The target was a DUF4222 domain-containing protein from Enterobacteriaceae.

Target sequence: MKKHSEDILDGYVIETQFRGEKSHPVCIHRVKFTNGKFALIRSVANGCFIPGTVLRREKPGWLMNNANINLLPFEYISEIESERRFQED

Starting nanobody, numbered sequentially along the chain: QLQLVESGGGLVQAGGSMRLSCAASGSISRYALGWHRQAPGKQRELVAAIIGGNTNYDDSVKGRFTISRDNTKNTVYLQMNSLKVEDTAVYYCARLGGGRDDYTYWGQGTQVTVSS

Modelled complex:
Amino acid sequence: MKKHSEDILDGYVIETQFRGEKSHPVCIHRVKFTNGKFALIRSVANGCFIPGTVLRREKPGWLMNNANINLLPFEYISEIESERRFQED
Amino acid sequence: QLQLVESGGGLVQAGGSMRLSCAASGSISRYALGWHRQAPGKQRELVAAIIGGNTNYDDSVKGRFTISRDNTKNTVYLQMNSLKVEDTAVYYCARLGGGRDDYTYWGQGTQVTVSS
């Protein structure tokens, strides 16, 4: 199967939760990509993404609202794994 | 299941102010919450959203509307100032996005009518 594509890669934030309670507040986002993969992307609490946010791959980085954004490291995972990890504390 | 009930709508003159309330049946601190509106003949559109300390607004309401929440009362608010006739719509409170099949719950809404 071909891994290289000239298509734009977009990630859609489908769910977000505010976590970390009082000591380490963070947001956790379950993101679905147009290539069928998923990710859990964390952000600091003052930088949460709402569901419906689109993250566009623009190598070597990412765009949100047509502006460059730095994402914390994440890995691509399956839909089922993304659901499982999103439920974990 | 989180349940959301809207209140506070009514008739208001253009230029006026109104505050909508959304009472939740349980804790809201972890969720993304928002207000949508639907004017007659138009599609439902997201107006404002809040998660943690972050807010987001549709361009048409920036500077006029403020979303807020009180986690101790499990309540979300929409303060609407400088109202325009075009703000006339049914306003819905919702939990935004959720799970595999989207758990967004829509209540019956609250009518806001802005008269000129």
């Amino acid at each position: 199967m071909k891994k290289h594509s000239e298509d734009i890669l977009d990630g859609y934030v489908i769910e977000t939760q505010f976590r970390g309670e009082k000591s380490h507040p963070v947001c956790i986002h379950r993101v679905k990509f147009t290539n069928g993969k998923f990710a859990l992307i964390r952000s600091v609490a003052n930088g949460c993404f709402i569901p419906g946010t689109v993250l566009r791959r623009e190598k070597p980085g990412w765009l949100m609202n047509n502006a460059n954004i730095n994402l914390l490291p994440f890995e691509y995972i399956s839909e089922i794994e993304s659901e499982r990890r999103f439920q974990e504390d | 299941q989180l349940q959301l009930v809207e209140s506070g709508g009514g008739l208001v003159q253009a230029g006026g102010s109104m505050r909508l309330s959304c009472a939740a049946s349980g804790s809201i601190s972890r969720y993304a919450l928002g207000w949508h509106r639907q004017a007659p003949g138009k599609q439902r559109e997201l107006v404002a959203a809040i998660i943690g300390g972050n807010t987001n607004y549709d361009d048409s309401v920036k500077g006029r509307f403020t979303i807020s929440r009180d986690n101790t009362k499990n309540t979300v608010y929409l303060q609407m100032n400088s109202l325009k006739v075009e703000d006339t719509a049914v306003y819905y409170c919702a939990r935004l996005g959720g799970g595999r099949d989207d758990y967004t719950y829509w209540g019956q809404g609250t009518q806001v009518t802005v008269s000129s």

All structures and binding effects described here were predicted by a model, and none was measured in a laboratory.

Given R100G, the first candidate was expected to bind less well than the starting design. Binder Arg100 in CDR3 had only grazed target Glu15 and Glu83, yet with glycine there, no reliable binding pose emerged. Lost charge or added loop flexibility could have been responsible. The substitution was dropped.

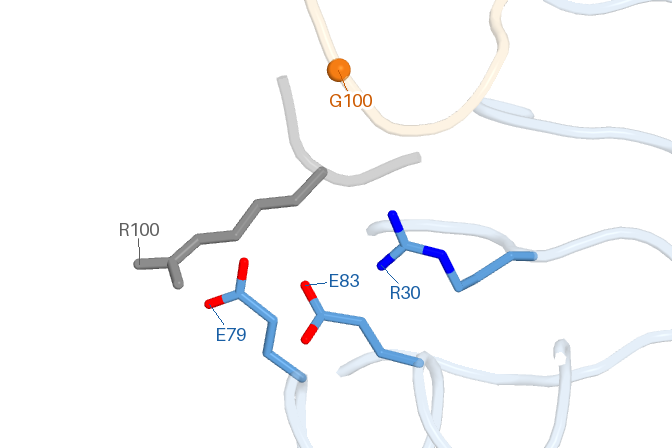
R100G overlaid on the earlier pose, with the old side chain gray, the new residue orange, and target Arg30, Glu79 and Glu83 blue. Only one of the repeated predictions is pictured each time, with dashes for its possible hydrogen bonds; only those that persist from model to model count as bonds in the text.

For N54T/R100A, the prediction was enhanced binding, making this the best design so far. In CDR2, Asn54 had hydrogen-bonded to the backbone of target Ala45 and Gly47. Thr54 bonded to that of Asn46 and Cys48 instead, and binder Gly53 gained a backbone bond to target Ala45. Ala100 made no lasting contact, suggesting that the earlier glycine had suffered more from flexibility than from lost charge.

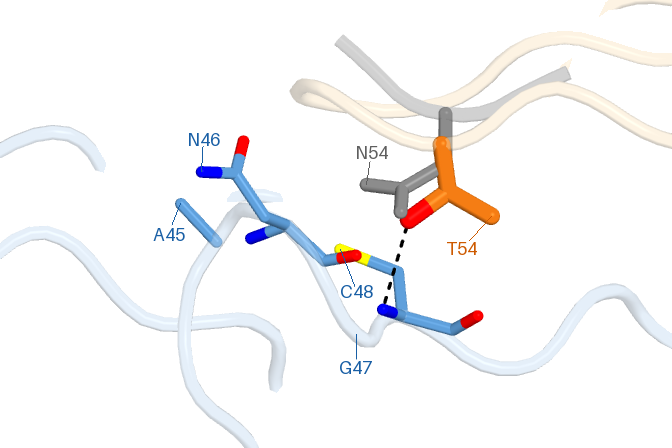
N54T beside target Ala45, Asn46, Gly47 and Cys48.

Once S29T/R95M/G99R was made, the modelled interaction was severely undermined, and the set was discarded. Binder Ser29, Arg95 and Gly99 had lightly touched target Phe18, Gln17 and Ile14, respectively. Such marginal contacts did not explain why the candidate could no longer be placed with confidence.

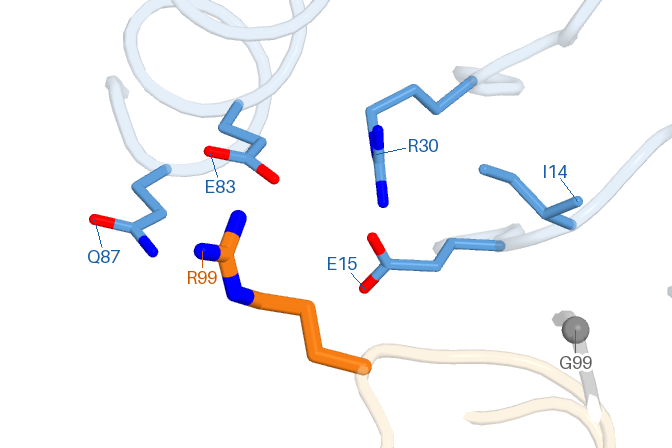
G99R overlaid on the earlier pose, near target Ile14, Glu15 and Arg30.

Predicted binding after I51V was stronger, and the substitution was kept. Binder Ile51 had rested against target Thr16, Gln17, Cys27 and Cys48, whereas valine reached only Thr16 and Cys48. Being one carbon smaller but still branched and hydrophobic, valine may have fitted with less crowding.

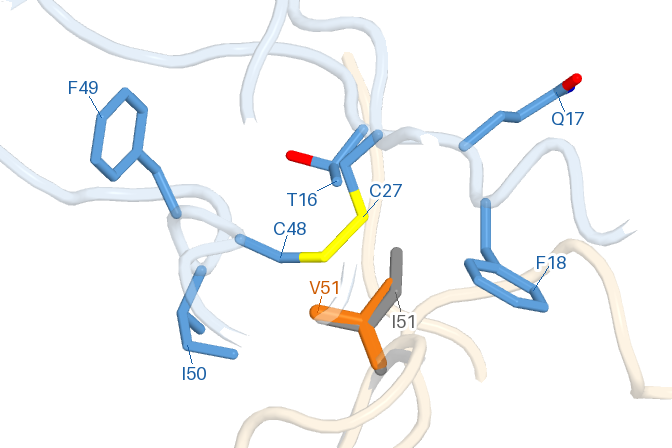
I51V among target Thr16, Gln17, Cys27 and Cys48.

R30E/A49I probably impaired binding greatly, according to the model, and was not retained. In CDR1, binder Arg30 had formed a backbone hydrogen bond with target Phe18 and a salt bridge with Asp89, despite lying near the positive Arg19. Binder Ala49 had sat against target Ile50. The candidate had no dependable pose, which could have reflected the charge reversal, the extra bulk at position 49, or both.

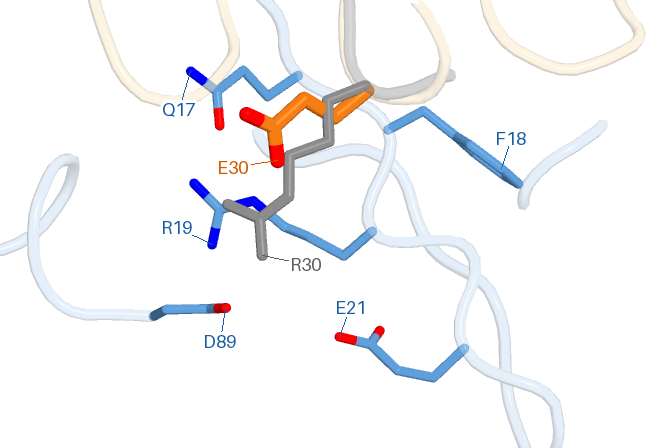
R30E overlaid on the earlier pose, near target Phe18, Arg19, Glu21 and Asp89.

Per the model, binding after R95Y/L96G/Y103N fell far below that of the best design so far, which stayed in place. Binder Leu96 had leaned on target Pro51, and Arg95 had brushed target Gln17. None of the new residues held a steady contact, and the nanobody shifted on the target. Removing the hydrophobic cover from Pro51 was a plausible cause, though it was not tested alone.

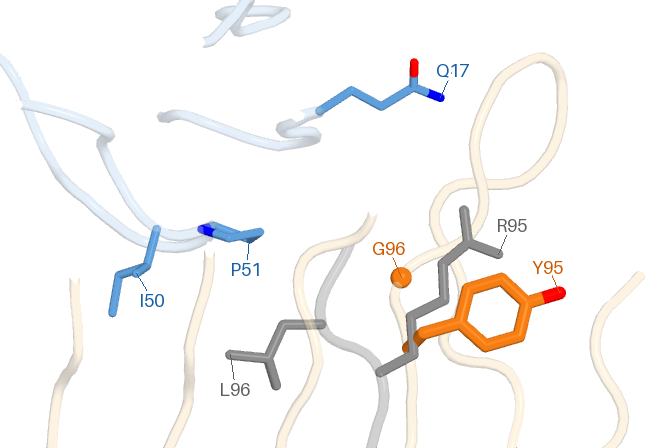
L96G and R95Y with target Gln17, Ile50 and Pro51.

Given G53E/D102Y/Y103P, the candidate was expected to surpass the best design so far, and all three substitutions were carried forward. Glu53 kept the backbone bond to target Ala45 and added packing against Ala45 and Asn46, while binder Thr54 gained a bond to the Ala45 backbone. In CDR3, Tyr102 lay against target Ile14 and Glu15, where aspartate had made no stable contact. Position 103 remained unengaged. The broader contact of either loop could have supplied the gain.

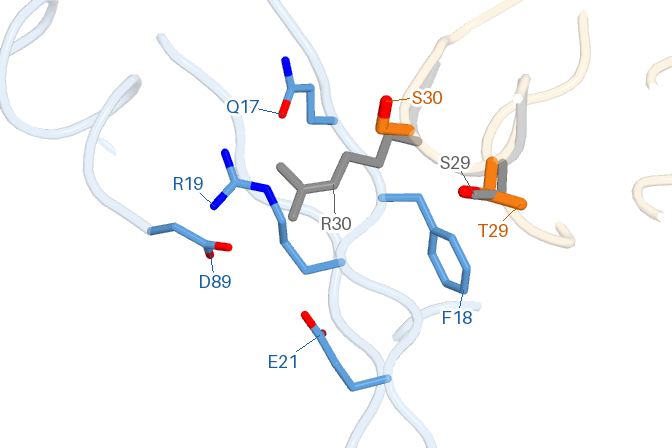
R30S and S29T overlaid on the earlier pose.

Correction of order: the preceding candidate came after S29T/R30S/G99L, which was predicted to bind far more weakly and was discarded. That candidate could not be placed reliably. Serine at binder position 30 could not reproduce arginine's salt bridge to target Asp89, but the set also shared S29T and the loss of Gly99 with S29T/R95M/G99R, so the cause remained unresolved.

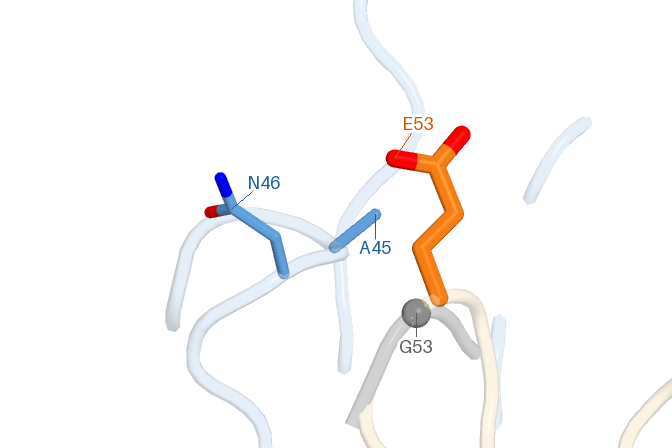
G53E beside target Ala45 and Asn46.

Once R30K/G52V/Y102T was made, the computed interaction was greatly weakened, and the set was rejected. Lys30 kept the backbone bond to target Phe18 but lost arginine's packing on Gln17 and its salt bridges to Glu21 and Asp89. Val52 pressed against target Phe18 and Cys48, while neighbouring Glu53 lost its hold on Ala45 and Asn46. Thr102 did not replace tyrosine's contacts. New packing on target Ile50 evidently failed to compensate.

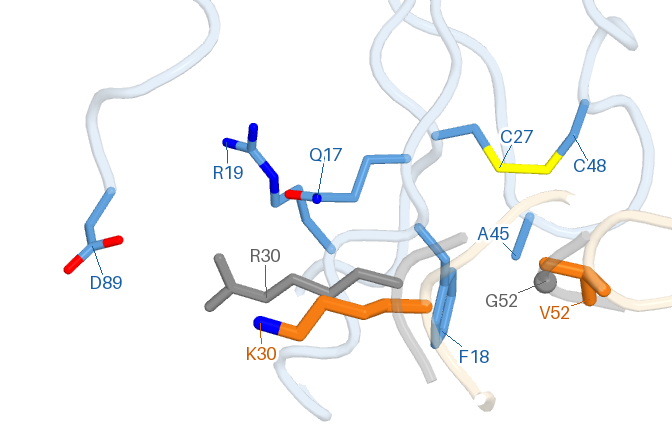
R30K and G52V with target Gln17, Phe18, Ala45 and Cys48.

Modelled binding after L33M/L96I was stronger, and this became the best design so far. Ile96 covered target Pro51 as leucine had, and binder position 33 made no steady contact before or after. Elsewhere, Tyr102 gained packing and a hydrogen bond with target Arg30. The binder's own Arg30 lost its salt bridge to target Asp89, and Val51 lost contact with target Thr16. The benefit may therefore have come indirectly, through a resettling of the loops.

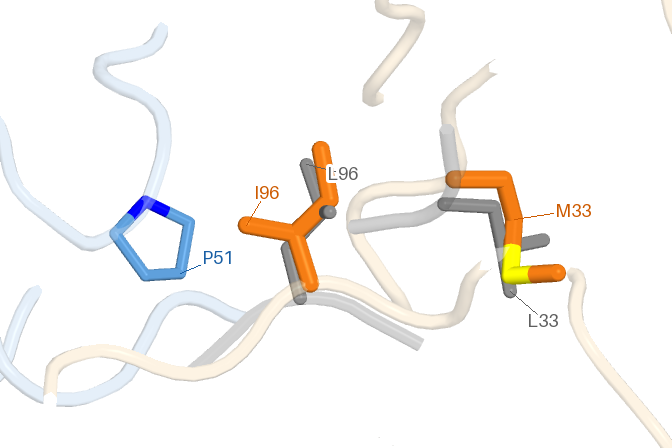
L96I and L33M with target Pro51.

R30L/Y31Q/G52L was predicted to impair binding severely and was set aside. Binder Arg30 had engaged target Gln17 and Phe18, Tyr31 had skimmed Thr16 and Gln17, and Gly52 had just reached Phe18 and Ala45. No convincing pose remained. As with R30K/G52V/Y102T, the arginine was removed and position 52 enlarged together, so their effects could not be separated.

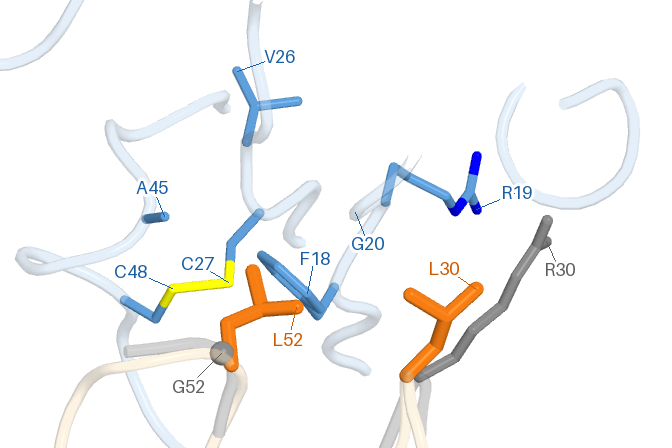
R30L and G52L overlaid on the earlier pose, near target Phe18, Arg19, Ala45 and Cys48.

Per the model, binding after V51I/T54S moved sharply downward, so Val51 and Thr54 stayed. Ile51 regained contact with target Thr16 and Cys27, and binder Arg30 recovered its salt bridge to Asp89, but Ser54 lacked threonine's bond to the target Ala45 backbone. The result agreed with the earlier preference for valine, and threonine's methyl group may also have helped to orient its hydroxyl.

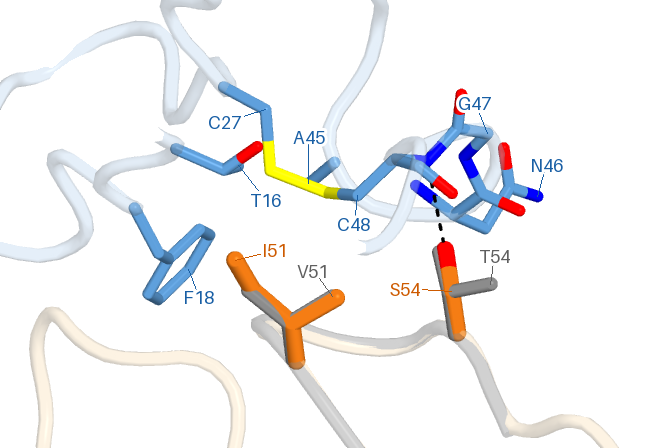
V51I and T54S with target Thr16, Cys27 and Ala45 through Cys48.

Given E53K, the candidate was expected to fall far short of the best design so far, and glutamate was retained. Lys53 made the same backbone bond to target Ala45 and the same packing against Ala45 and Asn46, so the contacts did not explain the loss. An electrostatic penalty for positive charge here was one possibility.

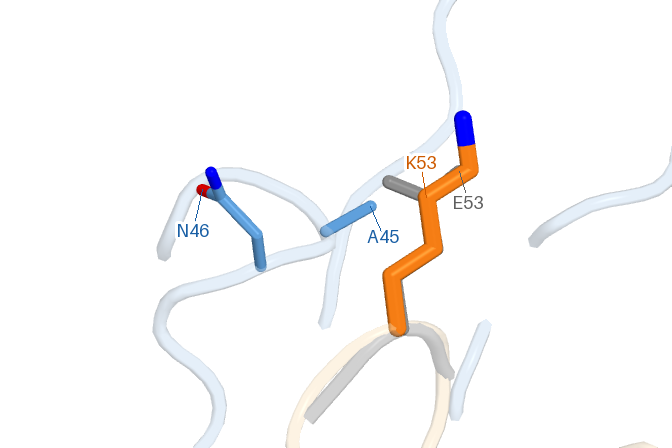
E53K beside target Ala45 and Asn46.

For G52L/N56M, the prediction was greatly reduced binding, and neither substitution was kept. Binder Gly52 had made only glancing contact with target Phe18 and Ala45, as had Asn56 with target Ile50. The candidate lacked a trustworthy pose. Every enlargement of position 52 had accompanied a large predicted loss, suggesting little room there, although none was tested alone.

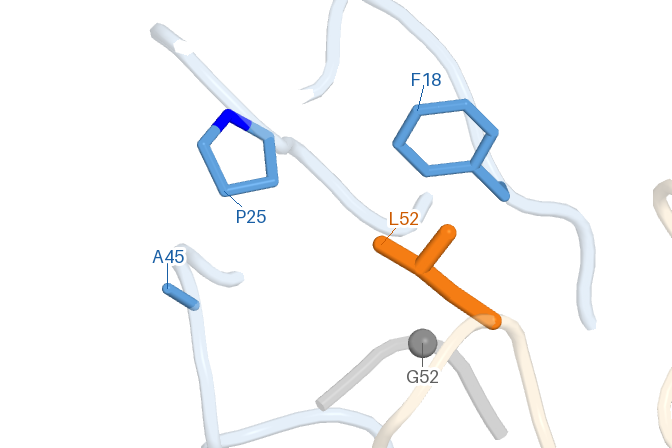
G52L overlaid on the earlier pose, near target Phe18, Pro25 and Ala45.

Once G98K/Y102E was made, the predicted interaction was badly undermined, and the pair was dropped. Binder Gly98 had formed a backbone hydrogen bond with target Ile14, whereas Lys98 merely brushed Ile14 and Glu15. Glu102 lost tyrosine's contacts with target Ile14, Glu15 and Arg30. A charge complementary to that arginine was apparently no substitute for the aromatic ring.

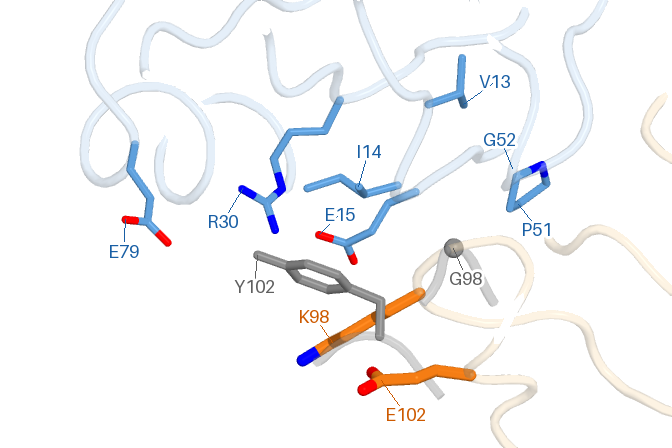
G98K and Y102E with target Ile14, Glu15 and Arg30.

Computed binding after E53G/T54N was much weaker, and this return to the starting residues was not adopted. Gly53 held no stable contact, and Asn54 only grazed target Ala45, Asn46 and Cys48, leaving the loop without its hydrogen bonds to this pair. Binder Arg30 also lost its packing on target Gln17, suggesting that the loosening spread beyond CDR2.

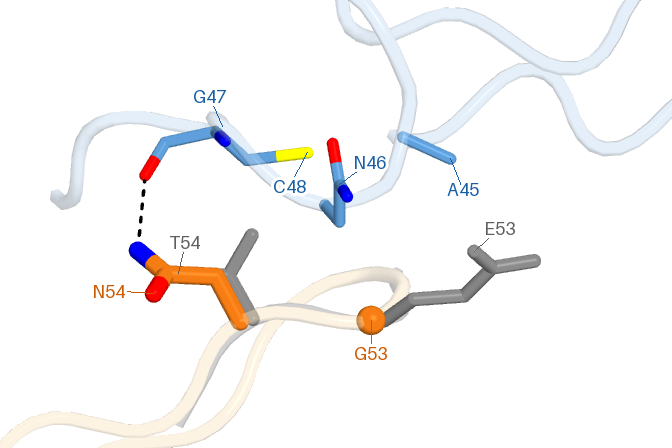
T54N and E53G beside target Ala45, Asn46, Gly47 and Cys48.

The best design overall carried L33M/I51V/G53E/N54T/L96I/R100A/D102Y/Y103P. It had a confidently modelled interface and was predicted to bind far better than the starting nanobody.

Its sequence was: QLQLVESGGGLVQAGGSMRLSCAASGSISRYAMGWHRQAPGKQRELVAAIVGETTNYDDSVKGRFTISRDNTKNTVYLQMNSLKVEDTAVYYCARIGGGADYPTYWGQGTQVTVSS

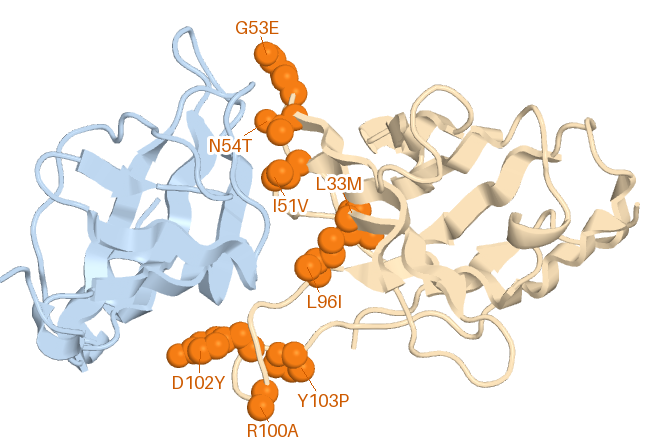
The whole final complex, with the target pale blue, the binder pale orange, and side chains that differ from the start as orange spheres.

Overall, the predictions favored a binder that gripped the backbone of the target's Ala45 to Cys48 loop with Glu53 and the hydroxyl-bearing Thr54, supported by a compact Val51 and glycine at 52. They favored keeping binder Arg30 against target Gln17 and Phe18, although its salt bridges appeared dispensable. Target Ile50 and Pro51 were met by nonpolar side chains, a small one at 49 and a branched one at 96. In CDR3, Gly98 bonded to the target Ile14 backbone, and aromatic Tyr102 covered target Ile14, Glu15 and Arg30. Single substitutions argued against lysine at 53, isoleucine at 51 and glycine at 100. Combined substitutions argued, less directly, against enlarging binder Gly52, Gly98 or Gly99, stripping the side chain from position 96, or replacing binder Arg30, Thr54 or Tyr102.